How does a helical minibinder settle against a surface where oily side chains lie among charged ones? Burying the first usually pays, while pulling water away from the second has a price. That was the problem posed by our target, a thioredoxin family protein from a Cyclobacteriaceae bacterium.

The target sequence was: MEELNSENYTHAILAKEKPAVVMVKASWCSNCKAMMPVYEKVSEDLDDDANFFYLTVDDNEQLIRSLKIMGVPTTLFYRHGTLVNKKLGKLTAKSISKAIKPLISLSESEARNKEYRSLLSRLFGKK

The starting binder, 94 residues long, was: DIFLTLKDLFEIFFDIFDKLFDKKLKKIKDKKKRKKISEEYYKLKFDNFYKFMKKLGDDDDDDDDDKKDDEEKIKVAIKFMKDFYKKFKKLIKQ

This is the structural model for those sequences.
Amino acid sequence: MEELNSENYTHAILAKEKPAVVMVKASWCSNCKAMMPVYEKVSEDLDDDANFFYLTVDDNEQLIRSLKIMGVPTTLFYRHGTLVNKKLGKLTAKSISKAIKPLISLSESEARNKEYRSLLSRLFGKK
Amino acid sequence: DIFLTLKDLFEIFFDIFDKLFDKKLKKIKDKKKRKKISEEYYKLKFDNFYKFMKKLGDDDDDDDDDKKDDEEKIKVAIKFMKDFYKKFKKLIKQ
């Protein structure tokens, strides 16, 4: 499972064949330690369905801010480079699998229409 | 949903404090000290937001069908923002 940073992040999320899943964690985060075995097992079990990555807050603070990460662990779900879902907190294998399945069949335009949006984007974007 | 709006308000709130923290961080030349205080800042920020989320909306997709009304949700958000500010002041005094 590959670790992301500012140099490889964009390439990883633009994966064409499968969804990209990114677990954001920190070295000091106990819930991250508890979730990591679950995330690793899911990454092995669903290797055919998605590409799995992790990103550590440590030494990646600017990237973490640009992603609007509000806590750890946080799991980001991408299709065709579009962030479709963002889930804060410790997740189960079932929850991760359930989040991946709808992404598999999305086209690029469908993924853009399902883009995760903040309040500011909704108020000013009104899409 | 007021809860979703309050979450977005925390994003703006923390963006402001990120900038204030950066100004403090630039004054610290020692790489080990910068790394340590940066770790403390993110722990403070993430712990604060996590506890806010637990207080209001953590029962796995529980909606606002719960017992708390909008005024109470706002009071909780204000309480956690004030608590963060108090702890932030302590952090930058180090």

Every structure and binding effect here came from computation, with nothing measured. Each mutant was built on the baseline, meaning the best design so far, and compared with it.

The first mutant was K7V+D22N+E39D+Y42L. On the binder's first helix, Lys7 had no settled partner and Asp22 formed a salt bridge with target Arg65. On its second, Glu39 lay against target Trp28, while Tyr42 covered target Val57 and Glu61 and hydrogen-bonded to Arg65. The predicted effect was strongly negative. Val7 grazed target Met70, Asp39 sat near the like-charged Glu61, and Leu42 kept only Glu61. Arg65 lost its bonds to binder positions 22 and 42 and to the unedited Asp18, which may explain much of the drop.

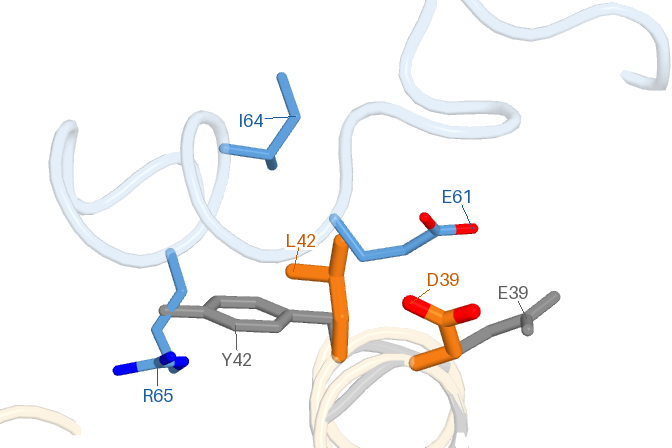
Y42L and E39D near target Glu61, Ile64 and Arg65, with the old binder overlaid on the new pose, old side chains gray, new ones orange and target residues blue. Only one of the repeated predictions is pictured each time, with dashes for its possible hydrogen bonds; the discussion ignores those that don't recur across predictions.

In D8Q+K35R, the original Asp8 rested on target Ser118 and Leu119, bonding to the latter's backbone, and Lys35 paired with target Asp59. Predicted binding hardly changed. Gln8 only brushed target Arg122 and Arg35 found no lasting partner, so the old interactions seemed dispensable here.

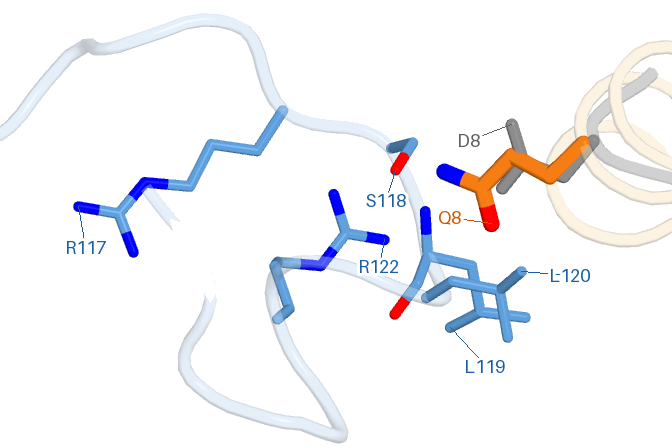
D8Q beside target Ser118, Leu119, Leu120 and Arg122.

D1S+E11S replaced the binder's free N-terminal aspartate and a first-helix glutamate that leaned on target Lys68 and Met70. This mutant ranked higher and became the baseline. Ser1 skimmed target Leu119, and Ser11 stayed on Met70. A small neutral residue may have been cheaper to bury beside methionine than a carboxylate, though neither edit was tested alone.

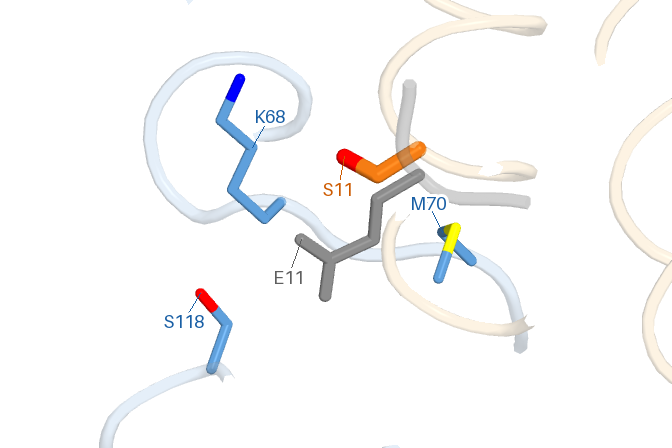
E11S with target Lys68, Met70 and Ser118.

D18F+F21L lay further along that helix, where Asp18 nestled against target Arg65 in a salt bridge and Phe21 just reached the same arginine. The pair was predicted to weaken binding greatly. No reliable bound arrangement emerged, so the new contacts were unknown. Taking an acidic partner from the arginine was a plausible cause.

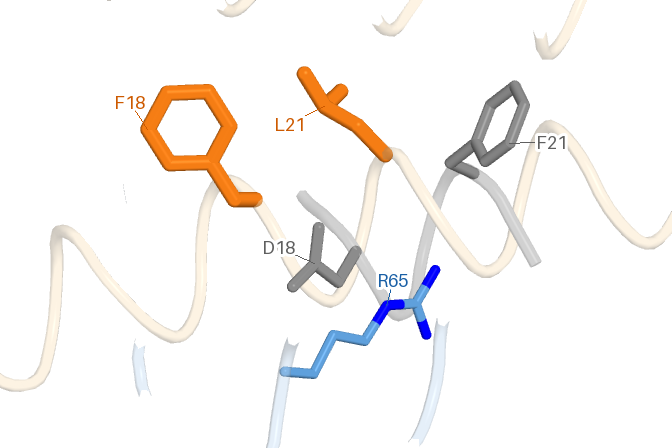
D18F and F21L near target Arg65, with the mutant overlaid on the earlier design's pose.

F10K+F46S removed two binder rings. Phe10 only grazed target Met70, but Phe46, on the second helix, sat among target Trp28, Ile69, Met70, Gly71 and Val72. The result was a poorer predicted binder. Lys10 still grazed Met70, while Ser46 kept Trp28 and Gly71 and hydrogen-bonded to the Val72 backbone. Binder Lys35 and Tyr50 picked up target Asp59 and Leu88, respectively, but these gains probably could not replace a ring filling a hydrophobic hollow.

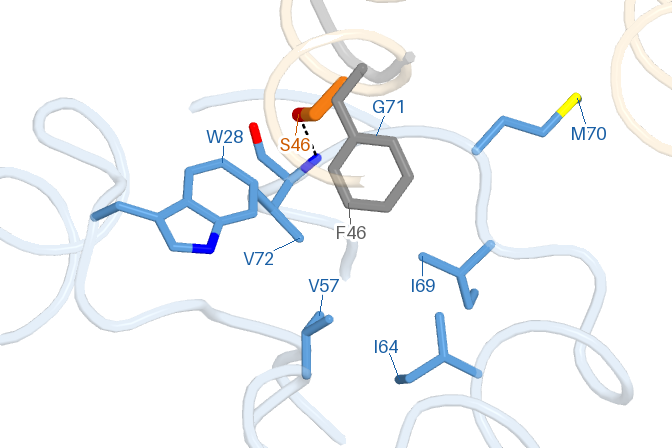
F46S among target Trp28, Ile69, Met70, Gly71 and Val72.

Next came F49Y+D59T. Binder Phe49 lay across target Met70 and Leu88, while binder Asp59, in the loop after the second helix, had no regular contact. The mutant was predicted to bind better, and both edits were carried forward. Tyr49 kept the same partners, neighbouring Tyr50 reached Leu88, and Thr59 remained free. The added packing may have helped, as might having less charge in a very acidic loop.

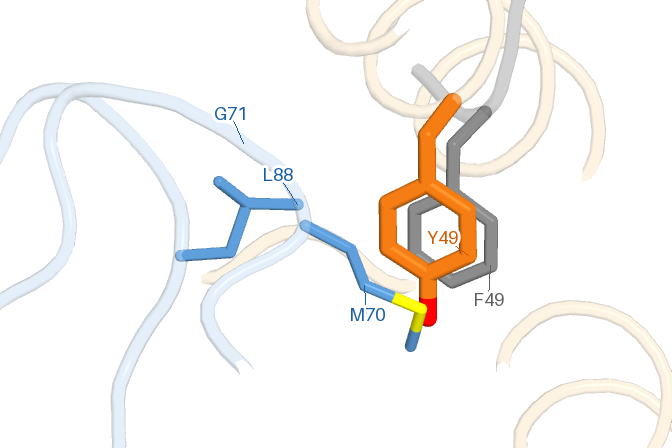
F49Y beside target Met70, Gly71 and Leu88.

E39D+Y49R changed that new tyrosine, on target Met70 and Leu88, along with binder Glu39, which touched target Trp28 near the like-charged target Asp58. It ranked far lower. Asp39 had the same neighbours, but Arg49 lost Leu88 and binder Ser11 left Met70, although binder Lys35 gained a bridge to Asp58. Arginine probably suited this nonpolar patch poorly, though the shorter acid may also have contributed.

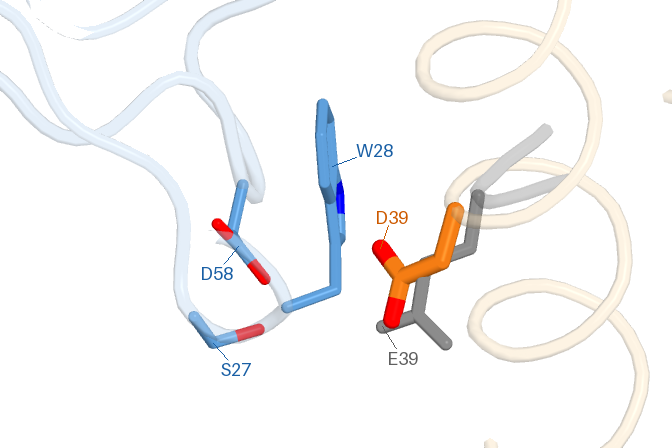
E39D with target Ser27, Trp28 and Asp58.

In L4F+S11I+F14L+D62N, the outgoing Leu4 touched target Leu119, Ser11 and Phe14 touched target Met70, and the binder's loop residue Asp62 was unengaged. The predicted effect was negative. Ile11 and Leu14 stayed on Met70, joined by binder Lys45, and Asn62 stayed free. However, Phe4 scarcely reached Leu119, and binder Tyr42 and Phe46 both lost target Val57. Reshaping the first helix seemed to have shifted how the second one sat.

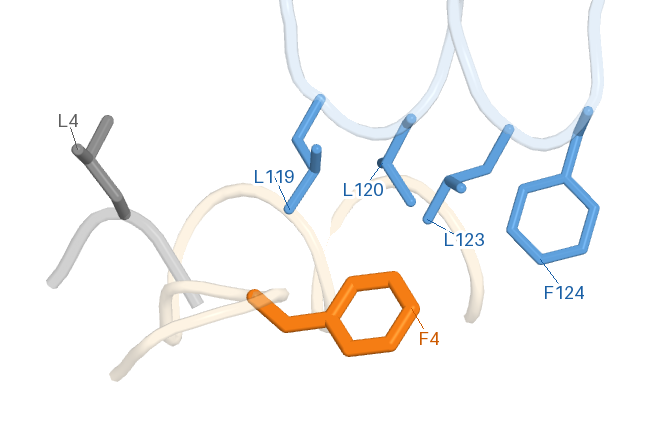
L4F near target Leu119, Leu120, Leu123 and Phe124, with the old binder overlaid on the new pose.

D18V+D22E edited the binder aspartates that formed salt bridges with target Arg65. This mutant was predicted to bind much worse. Glu22 preserved its bridge, whereas Val18 could only lean on the arginine, and binder Ser11 slipped off target Met70. The likely lesson was that position 18 needed its charge, even with an acid one turn away.

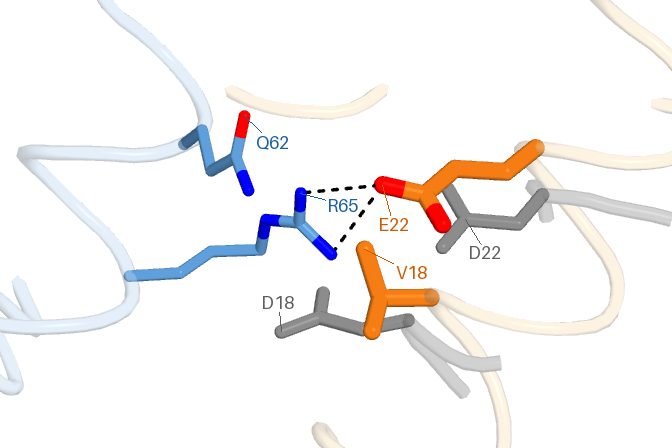
D18V and D22E beside target Gln62 and Arg65.

With K43I+F46M, the binder gave up Lys43, which lay along target Trp28, and Phe46, which occupied the hollow between target Trp28, Val57 and the loop from Ile69 to Val72. It was a far poorer predicted binder. The complex could not be modelled with confidence, leaving no contacts to interpret. Flexible methionine may have been a weak substitute for a flat ring, but the isoleucine could have mattered too.

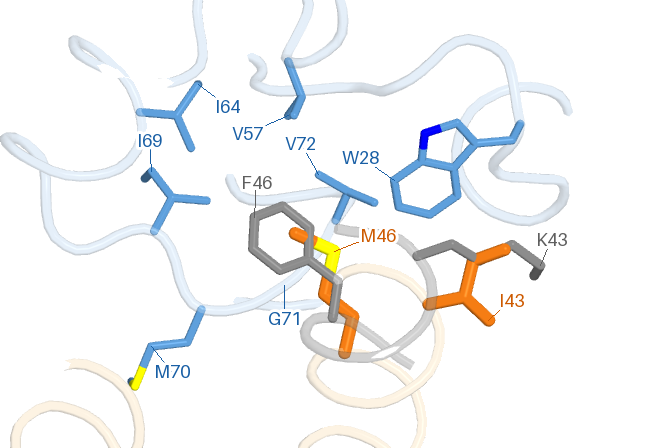
K43I and F46M with target Trp28, Val57, Ile64 and Ile69 through Val72.

S11F+Y42T replaced the serine on target Met70 and the tyrosine that spanned target Val57, Glu61 and Arg65. These edits were predicted to weaken binding. Phe11 reached both Met70 and target Lys68, but binder Asp15 lost its salt bridge to that lysine. Thr42 made only glancing contacts and no hydrogen bond to Arg65. Crowding at one position and lost reach at the other were both reasonable explanations.

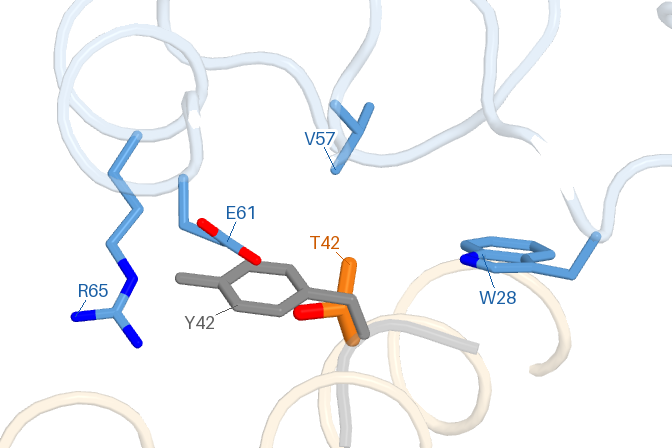
Y42T among target Trp28, Val57, Glu61 and Arg65.

In D47N+D60E, binder Asp47 had been at the fringe of target Trp28, and the binder's loop residue Asp60 had no stable partner. The ranking stayed about level. Asn47 remained peripheral, while Glu60 made a backbone-to-backbone hydrogen bond with target Leu88 and lay against Gly89 and Leu91. Binder Asp8 also settled on target Ser118. The contacts did not explain why these additions brought no gain.

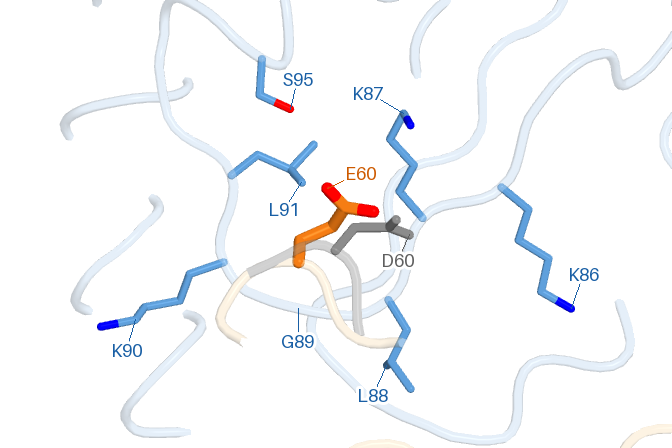
D60E along target Lys86 through Leu91, with Ser95.

K7E+D58A+D63K+V76I involved binder Lys7, which brushed target Met70, and three binder residues without lasting contacts: Asp58 and Asp63 in the loop and Val76 in the third helix. The combination was predicted to strengthen binding and became the baseline. Glu7 formed a salt bridge with target Lys86 and both packed against and hydrogen-bonded to target Tyr116. Ala58 grazed target Leu88, while Lys63 and Ile76 stayed clear. Binder Leu4, Asp8 and Phe10 gained packing on target Tyr116, Ser118 and Met70, respectively. The charge reversal at position 7 offered the most visible explanation, but the less acidic loop could have shared the credit.

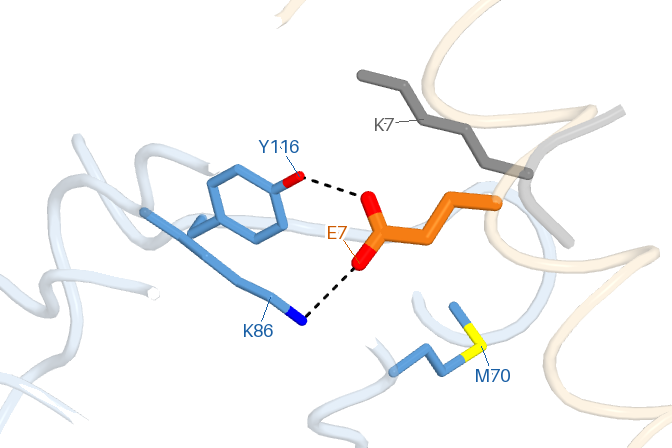
K7E with target Met70, Lys86 and Tyr116.

L4A+T5V altered the start of the first helix, where Leu4 rested on target Tyr116 and Thr5 skimmed target Leu119. The predicted effect was essentially neutral. Ala4 gave up Tyr116 and only just reached Leu119, while Val5 settled against that leucine. One nonpolar contact may simply have replaced another.

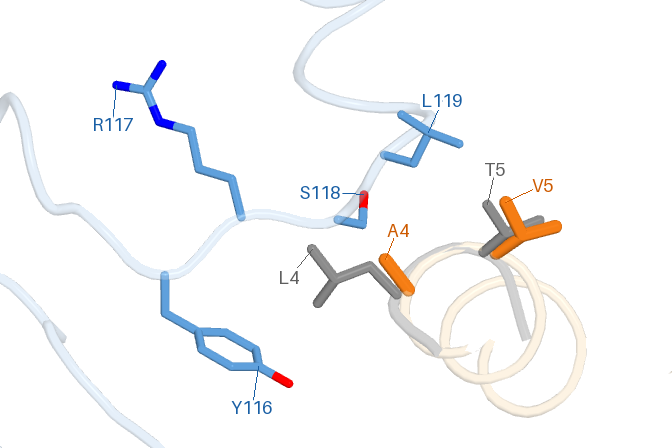
L4A and T5V beside target Tyr116 through Leu119.

Then came D60E+L91I. In this baseline, binder Asp60 already touched target Gly89 and bonded to the backbones of target Leu88 and Lys90, while the binder's own Leu91, in the third helix, was uninvolved. The mutant ranked about the same. Ile91 stayed uninvolved, and Glu60 kept the Leu88 bond, lost the Lys90 bond and spread onto target Lys87 and Leu91. Binder Tyr50 gained target Val72 and Gly89, but binder Asp61 traded target Leu91, Thr92 and Ser95 for Lys90. Gains and losses plausibly cancelled.

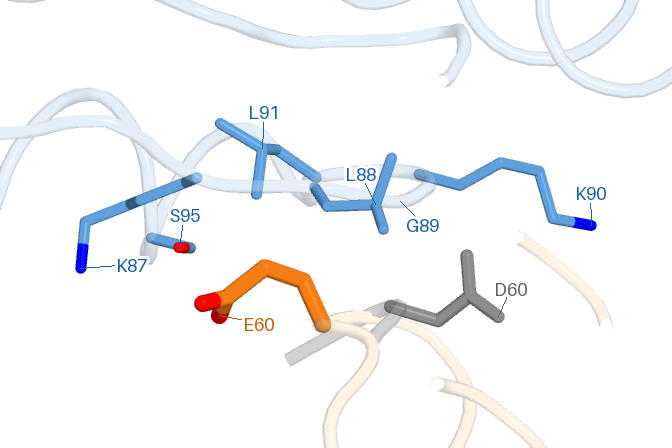
D60E beside target Lys87 through Leu91, with Ser95.

D47N+K79D changed binder Asp47, at the edge of target Trp28, and Lys79, a third-helix residue with no target partner. It was predicted to bind about equally well. Asn47 still only grazed the tryptophan and Asp79 stayed free, although binder Asp8 lost its packing on target Leu120. Both edited positions were probably too peripheral to matter much.

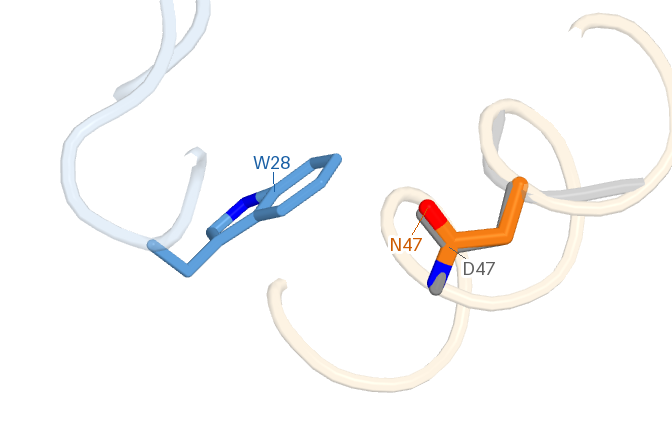
D47N next to target Trp28.

F17Y+D60E combined an edit at the unengaged first-helix Phe17 with a lengthening of binder Asp60, which lay along target Leu88 to Lys90. Predicted binding was again much the same. Tyr17 found no partner, and binder Glu60, Tyr50 and Asp61 rearranged as they had in D60E+L91I. The backbone bond to Leu88 survived, which may be why either acid served.

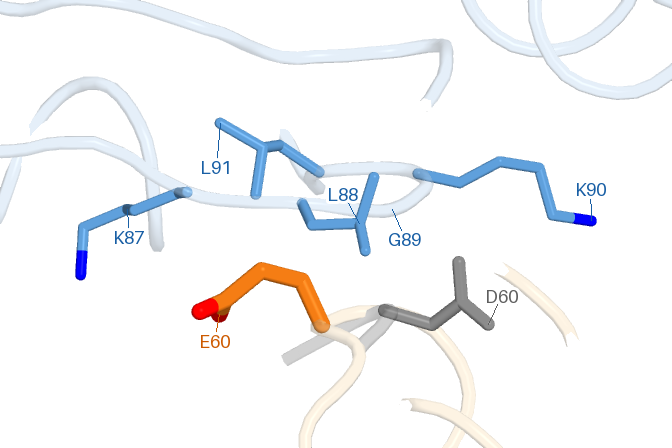
D60E with target Lys87, Leu88, Gly89, Lys90 and Leu91.

The best design overall was therefore the one produced by K7E+D58A+D63K+V76I, which also carried D1S+E11S and F49Y+D59T. It ranked far higher than the start, and its interface was predicted with confidence.

Its sequence was: SIFLTLEDLFSIFFDIFDKLFDKKLKKIKDKKKRKKISEEYYKLKFDNYYKFMKKLGATDDDKDDDKKDDEEKIKIAIKFMKDFYKKFKKLIKQ

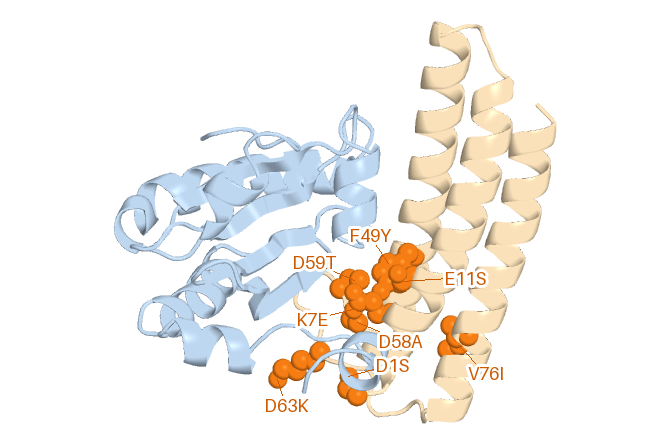
The whole final complex, with the target pale blue, the binder pale orange and side chains that differ from the start as orange spheres.

So what did this target want from a binder? Since the edits always came in groups, the answer for any one position remained an inference. At the centre, the predictions favored aromatic rings on the binder's second helix: Phe46 in the hollow beside target Trp28, Tyr42 reaching target Val57, Glu61 and Arg65, and Tyr49 across target Met70 and Leu88. On the first helix, they favored a small Ser11 alongside Phe14 at Met70, with acids facing the target's bases: Asp18, supported by Asp22, at Arg65, Asp15 at Lys68, and Glu7 at Lys86. The binder's loop did well with fewer acids, and accepted aspartate or glutamate at position 60 against the target's Leu88 backbone.

The predictions argued against a nonpolar residue at binder position 18, bulk at 11, and loss of the ring at 42, 46 or 49. Shortening Glu39 was also suspect, since it appeared only in mutants that ranked far lower. The designs predicted to bind best kept the target's oily centre covered with rings and gave the basic residues around it acidic partners.